# Mutating a minibinder against RNA 2',3'-cyclic phosphodiesterase

The target is RNA 2',3'-cyclic phosphodiesterase from Gammaproteobacteria.

Target sequence: MLRLFVGIELPESVRQALSLVREEHPAARWHGPEQLHLTLNFIGSVAPQVAEQMARALEAAPGPAFALQVEGVGYFGSPEQPRIFWAGVAESSPLRVLQRNLETRLLPLGLMPDERPYAPHITLARVRQGIPLQAWLQRYAQLSLPAFPVEHICLYVSRGGAQSVHYEVLQRFALV

Starting binder sequence: MSLYGEPEVYEEDGVYRVRVSIYEDDGSEEPFYSFDYVAEDVNVPPSLDPDLVQRRAEREAEKELI

A model of the two together, with the target as the first chain:
Amino acid sequence: MLRLFVGIELPESVRQALSLVREEHPAARWHGPEQLHLTLNFIGSVAPQVAEQMARALEAAPGPAFALQVEGVGYFGSPEQPRIFWAGVAESSPLRVLQRNLETRLLPLGLMPDERPYAPHITLARVRQGIPLQAWLQRYAQLSLPAFPVEHICLYVSRGGAQSVHYEVLQRFALV
Amino acid sequence: MSLYGEPEVYEEDGVYRVRVSIYEDDGSEEPFYSFDYVAEDVNVPPSLDPDLVQRRAEREAEKELI
């Protein structure tokens, strides 16, 4: 079984800039720069044969190239029990169209539908109660990085267990 | 970072619910955090099919690590 997702890899300059919002704290577990990405579609665990079918379905370009801009921060969870700190992106119609196009291609191949609205974000850390949530949010509320071109997407395999979770690019697919 | 997710399916108030716990891979008995879903809250229909609920629970635990 391969644990898959489709996403956008970030340029090194963006990875480094996002790493600067890291604040060590016992209630936080931060992503390293190599773990940073923007997820388009979570696929989950599939057999290798299904992974190959999905990779082939992604070979035809799923949309045009576009510019993406990291903008702002947020969190998932409640104010009393936050669980994820993330960096956001500026609103992007091309991104949303791309995500929907990929979803449409993958559904017949076994993608489990998710009724929740797509919420583009870049996970920075997993956190728990005791983190100074409001201070971090206020400090980085104005985060804004230069826009960067998105010219390909990645099929990732998520590997991990006893050592750490890491994300490997299985294949890259060009945009037009 | 060395984390893993574990789903738990349980019944409360006449519906199946999903709890996802994220653990550190360091022998800790307590999760780093947990969170709960109810079917209506996450657009998971109330279901009497345990296999569907279990698959959704496993998906949520995996997704939390992405």

Every structure and outcome here is computed rather than measured.

## Y23W and K63R

What happens with Y23W in the binder's second strand and K63R in its helix? Predicted affinity rises, and this variant becomes the running best.

Like the lysine before it, R63 rests against target F42 and forms a salt bridge with target D114. It also lies against target R116, plausibly because flat arginine tips can stack despite their shared charge. Binder position 23 has no lasting target contact with either ring, but the mutations arrive together, so neither can take the credit.

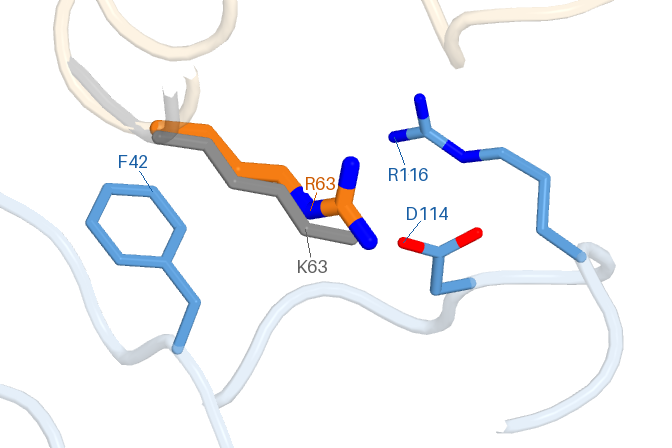
K63R beside target F42, D114 and R116, with the old side chain in gray, the new one in orange and target residues in blue. Throughout, dashed lines are the polar contacts of just the one model drawn; the description keeps to bonds found in a majority of the models.

## V44I

Does V44I, one extra carbon in a binder loop, matter? It is predicted to improve binding and is carried forward.

Neither side chain holds a contact with the target. Elsewhere, binder S2 gains a backbone hydrogen bond with target Q163, while others disappear, including the bond from binder Y37 to target R83. The benefit may be indirect, as these contacts offer no clear explanation.

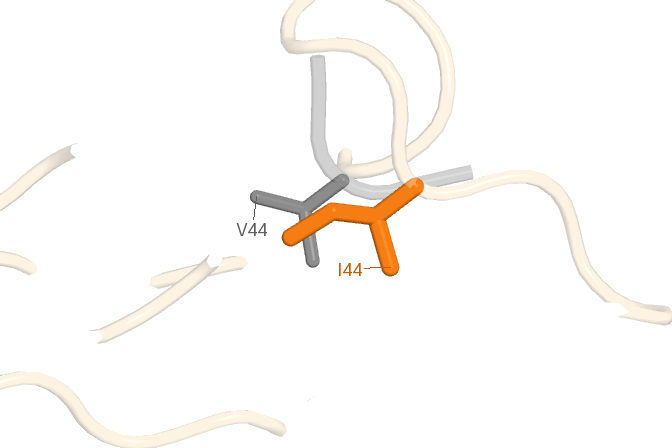
V44I, with no target residue near enough to be drawn.

## Y37F, L48K, D51A and R59Y

How do the loop mutations Y37F and L48K fare alongside D51A and R59Y in the helix? The variant ranks lower than the running best and is set aside.

Binder Y59 preserves the arginine's contacts with target F42 and M112, including a hydrogen bond to the F42 backbone. Target R116 loses its faint contact with binder position 37 and its packing with binder R63. Positions 48 and 51 stay off the interface, and no single mutation can be blamed.

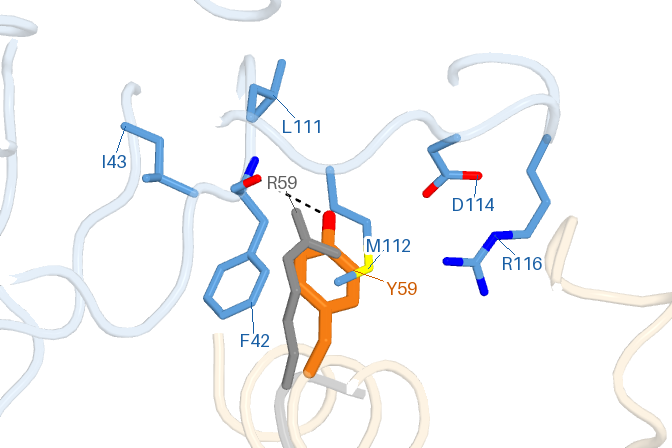
R59Y among target F42, I43, L111, M112, D114 and R116.

## Y37A and V38G

What if Y37A and V38G shrink neighboring residues in a binder loop? The pair is expected to reduce affinity, so the running best stands.

Y37 only grazes target R116, and V38 has no steady partner on the target, nor does either replacement. Farther away, binder R56 and R63 stop nestling against target M112 and R116, respectively. Removing bulk may loosen this loop and shift how the helix sits.

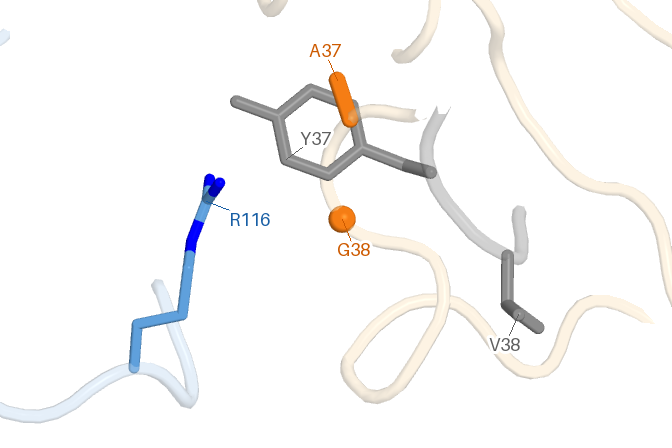
Y37A and V38G near target R116.

## F32Y, F35W, E62D and I66L

What comes of F32Y and F35W in the third strand, E62D in the helix and I66L at the binder's C-terminus? Predicted affinity falls sharply, and none is kept.

In the running best, F32 lies against target residues 27–29 and 126–128, and F35 against target R83. Binder E62 forms a salt bridge with target R3 and a hydrogen bond with S45, while binder I66 meets target F5, T39 and F42. The variant cannot be placed reliably on the target, so its contacts are unknown. Even chemically conservative swaps change reach and shape, and one or more of these sites may be sensitive to that.

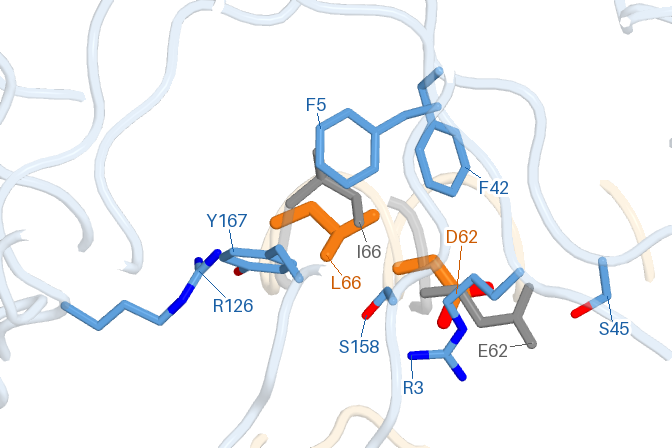
I66L and E62D with target R3, F5, F42, S45, R126, S158 and Y167.

## Y37A and L48K

Where does pairing the loop mutations Y37A and L48K lead? It is predicted to destabilize the complex considerably, leaving the running best in place.

The light touch of binder Y37 on target R116 disappears, as does the packing of binder R63 there, and position 48 remains off the interface. Binder D41 gains bonds to target G77 and R83, so the contacts hardly explain so large a drop. Every variant replacing Y37 ranks lower, which hints at a structural role, though none changes it alone.

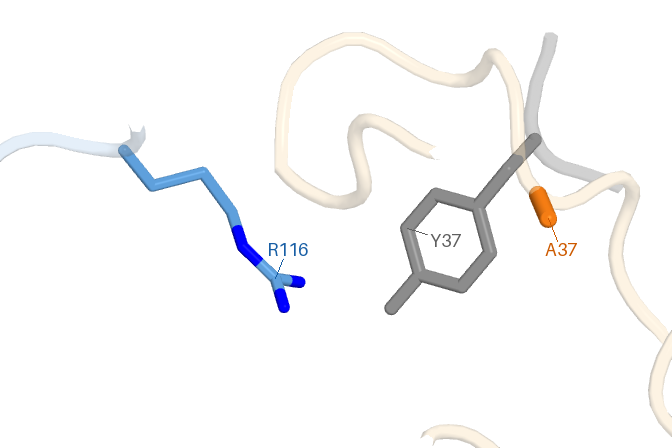
Y37A beside target R116.

## V38G

What does the loop mutation V38G do by itself? The variant ranks far lower and is dropped.

Neither residue engages the target directly. Binder R56 loses contact with target M112, while binder R59 and E62 gain contacts with target I43 and F42, respectively. Glycine gives a backbone more freedom, which may be costly with the surrounding sequence as it stands.

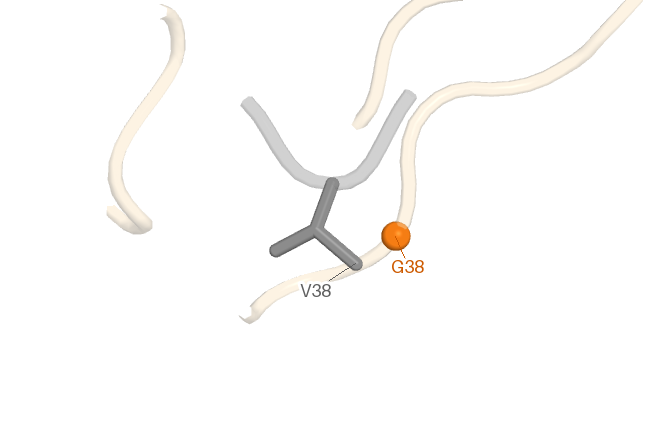
V38G, with no target residue close enough to show.

## E24Q, Y33L, E62D and I66Y

How does the binder respond to E24Q and Y33L in its strands, E62D in its helix and I66Y at its tip? The set is predicted to impair binding severely and is not retained.

Glutamine removes the charge that E24 pairs with target R29, and leucine removes the ring that Y33 lays against target R83 and R126. Aspartate shortens the reach toward target R3, and tyrosine may crowd the space by target F5 and F42. Any of these could contribute, but no dependable bound arrangement emerges to tell them apart.

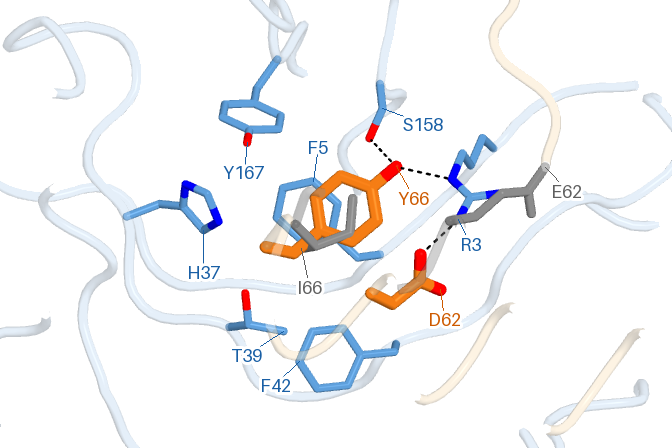
I66Y and E62D with target R3, F5, H37, T39, F42, S158 and Y167.

## E40P

What is the effect of E40P in the loop after the binder's third strand? It is expected to reduce affinity greatly, and the running best is unchanged.

Position 40 makes no sustained target contact before or after, and a new hydrogen bond from binder R59 to the backbone of target I43 does not explain the loss. Proline restricts the backbone, perhaps in a way that this version of the binder accommodates poorly.

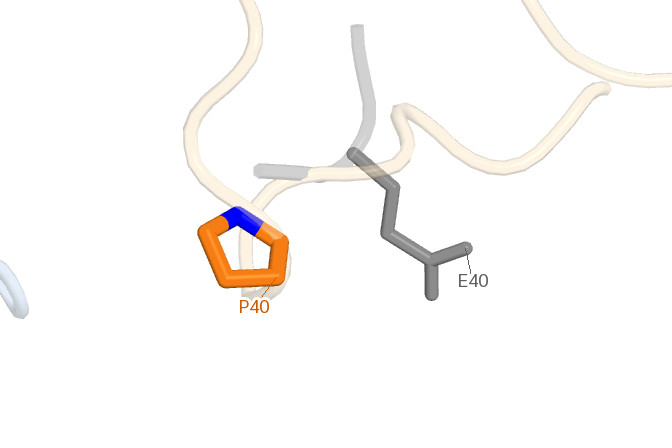
E40P, with the old binder laid onto the new pose and no target residue near enough to draw.

## V18F, V38G, E40P and V53A

And if V38G and E40P come together, joined by V18F in the second strand and V53A in the helix? The combination is predicted to stabilize the complex, and all four mutations enter the running best.

Binder P40 now sits against target G77. Its neighbor D41 touches target F76, hydrogen-bonds to the G77 backbone and forms a salt bridge with R83. Binder positions 18, 38 and 53 stay off the interface, and some contacts are lost, including that of binder I66 with target T39.

Two mutations that each rank far lower alone thus belong to a higher-ranking variant. Flexible glycine and rigid proline may together reshape the loop, or the mutations at 18 and 53 may adjust the fold behind it.

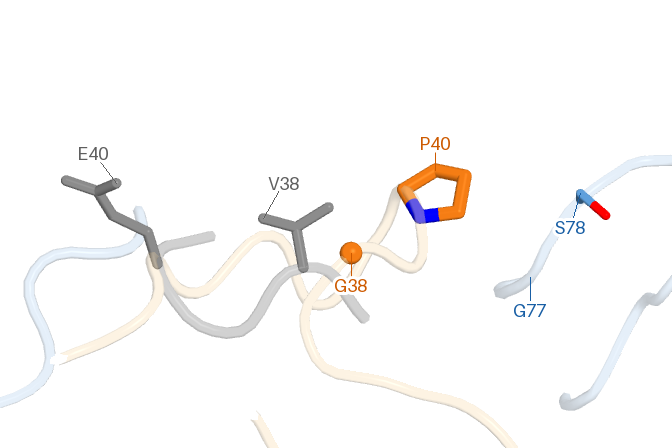
E40P and V38G near target G77 and S78, with the old binder laid onto the new pose.

## V42E

What follows when V42E adds a negative charge to the same binder loop? Predicted affinity falls steeply, so valine stays.

The backbone hydrogen bond from V42 to target R116 is lost, and glutamate finds no stable partner. Binder P40 also leaves target G77, and binder D41 loses target F76 and R83. An acid might seem a good match for a target arginine, but next to D41 it may instead unsettle the loop.

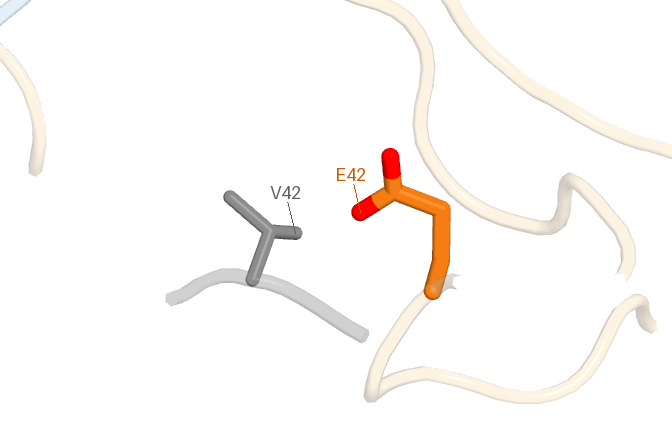
V42E, with the old binder overlaid on the new pose and no target residue close enough to appear.

## S2N and F32T

What about S2N near the binder's N-terminus, with F32T in its third strand? This variant ranks far below the running best and is discarded.

The F32 ring spans target A27, A28, R29, R126, V127 and R128, whereas the small threonine reaches only R128. Binder S2 hydrogen-bonds to the backbones of target G161 and Q163, but asparagine merely brushes G161. The binder's loop also loses contact with target F76 and G77. Losing the broad ring is a plausible cause, though its effect cannot be separated from that of S2N.

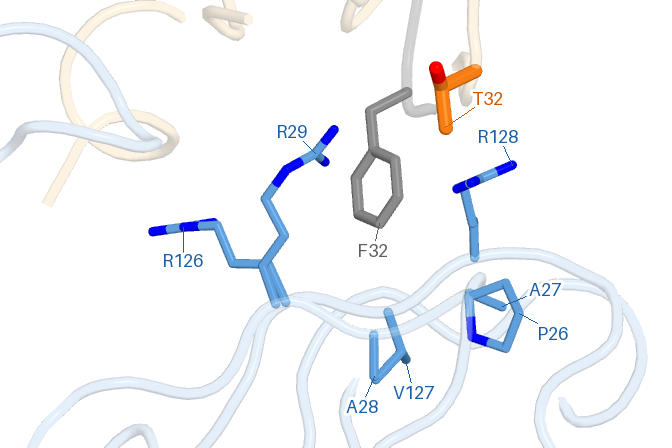
F32T among target P26, A27, A28, R29, R126, V127 and R128.

## A39Y and I44Y

Do two tyrosines in the binder's loop, A39Y and I44Y, change the picture? They are predicted to impair binding, and neither is adopted.

Y44 leans on target R116 just as isoleucine does, while Y39 lacks even alanine's slight contact with target R83. Binder P40 and D41 again lose their hold on target G77 and F76. The larger rings may displace the loop, at a cost that new bonds from binder R59 to target F42 and D114 do not repay.

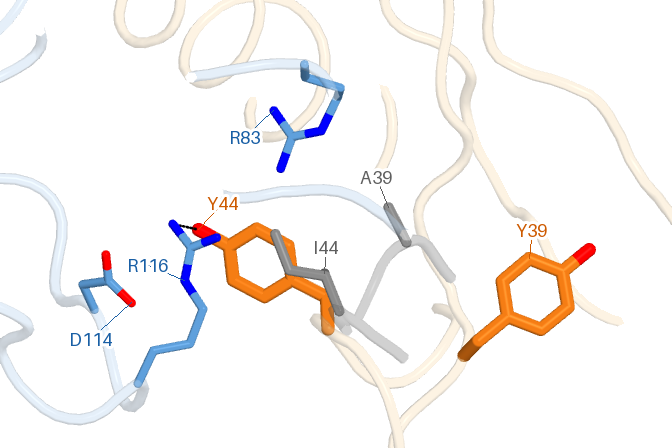
I44Y and A39Y with target R83, D114 and R116.

## R63K

What happens when R63K restores the helix's original lysine? Predicted affinity is essentially unchanged, and the running best keeps arginine.

Both residues touch target F42, pair with D114 and sit near the like charge of R116, so either long, positive side chain seems adequate. This hints that Y23W mattered in the first variant, although the binder has since changed elsewhere.

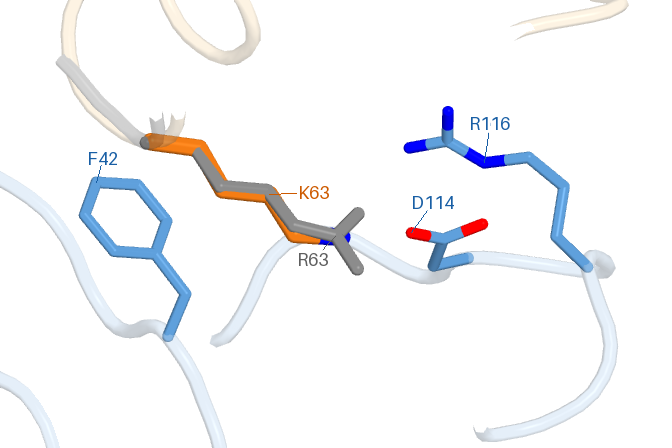
R63K beside target F42, D114 and R116.

## R59D

How does a charge reversal in the binder's helix, R59D, turn out? It ranks about level with the running best, which retains R59.

Aspartate still touches target F42, but gives up the arginine's contact with target M112 and its hydrogen bond to the P113 backbone. It also removes a positive charge near target R116, while binder L3, Y33 and L65 gain contacts around target R126 and V127. These losses and gains may cancel.

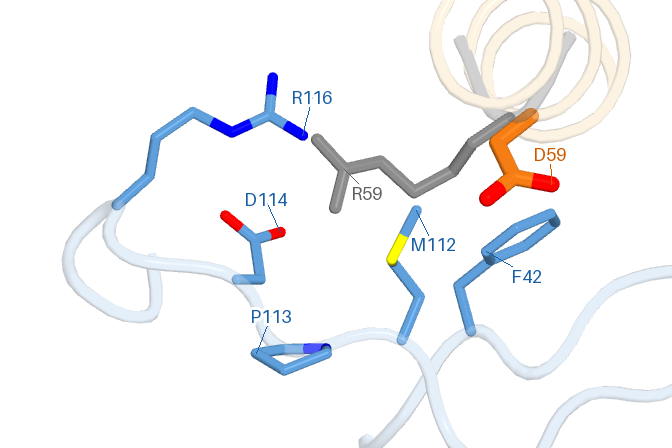
R59D with target F42, M112, P113, D114 and R116.

## What this target wants from a binder

The best design overall carries V18F, Y23W, V38G, E40P, V44I, V53A and K63R. It ranks far above the start, and its interface is predicted with confidence.

Final binder sequence: MSLYGEPEVYEEDGVYRFRVSIWEDDGSEEPFYSFDYGAPDVNIPPSLDPDLAQRRAEREAERELI

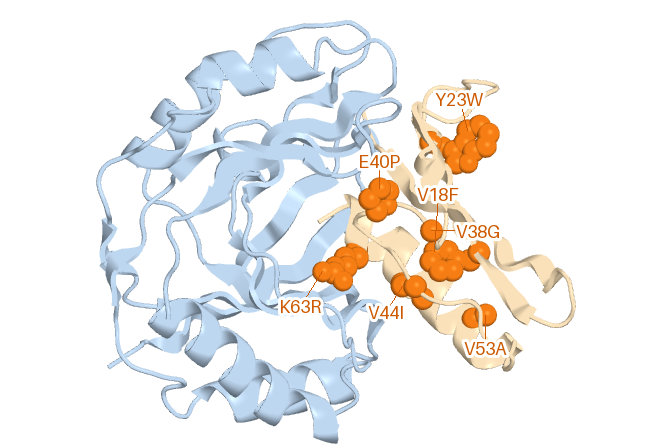
The final complex, with the target in pale blue, the binder in pale orange and side chains that differ from the start as orange spheres.

The predictions favor keeping the binder's aromatic third strand, with F32 across target residues 27–29 and 126–128, and Y33 and F35 against target R83. They also favor keeping E62 by target R3 and S45, and the branched, hydrophobic I66 against target F5 and F42. Variants altering these positions rank far lower, though each carries several mutations.

In the modelled complex, binder acids meet target arginines: E24 pairs with R29, D41 and E64 with R83, and E60 with R116. Binder position 63 accepts lysine or arginine opposite target D114, and position 59 tolerates even a charge reversal. Backbone hydrogen bonds tie the binder's N-terminus to target Q163 and its C-terminus to target H37, R126 and Y167.

In the binder's loop, the predictions favor P40 and D41 against target G77 and F76, with valine at 42 and isoleucine at 44 beside target R116. They disfavor glutamate at 42, paired tyrosines at 39 and 44, and the combinations that replace Y37. V38G and E40P are each disfavored alone, and are predicted to improve binding only in the variant that combines them with V18F and V53A.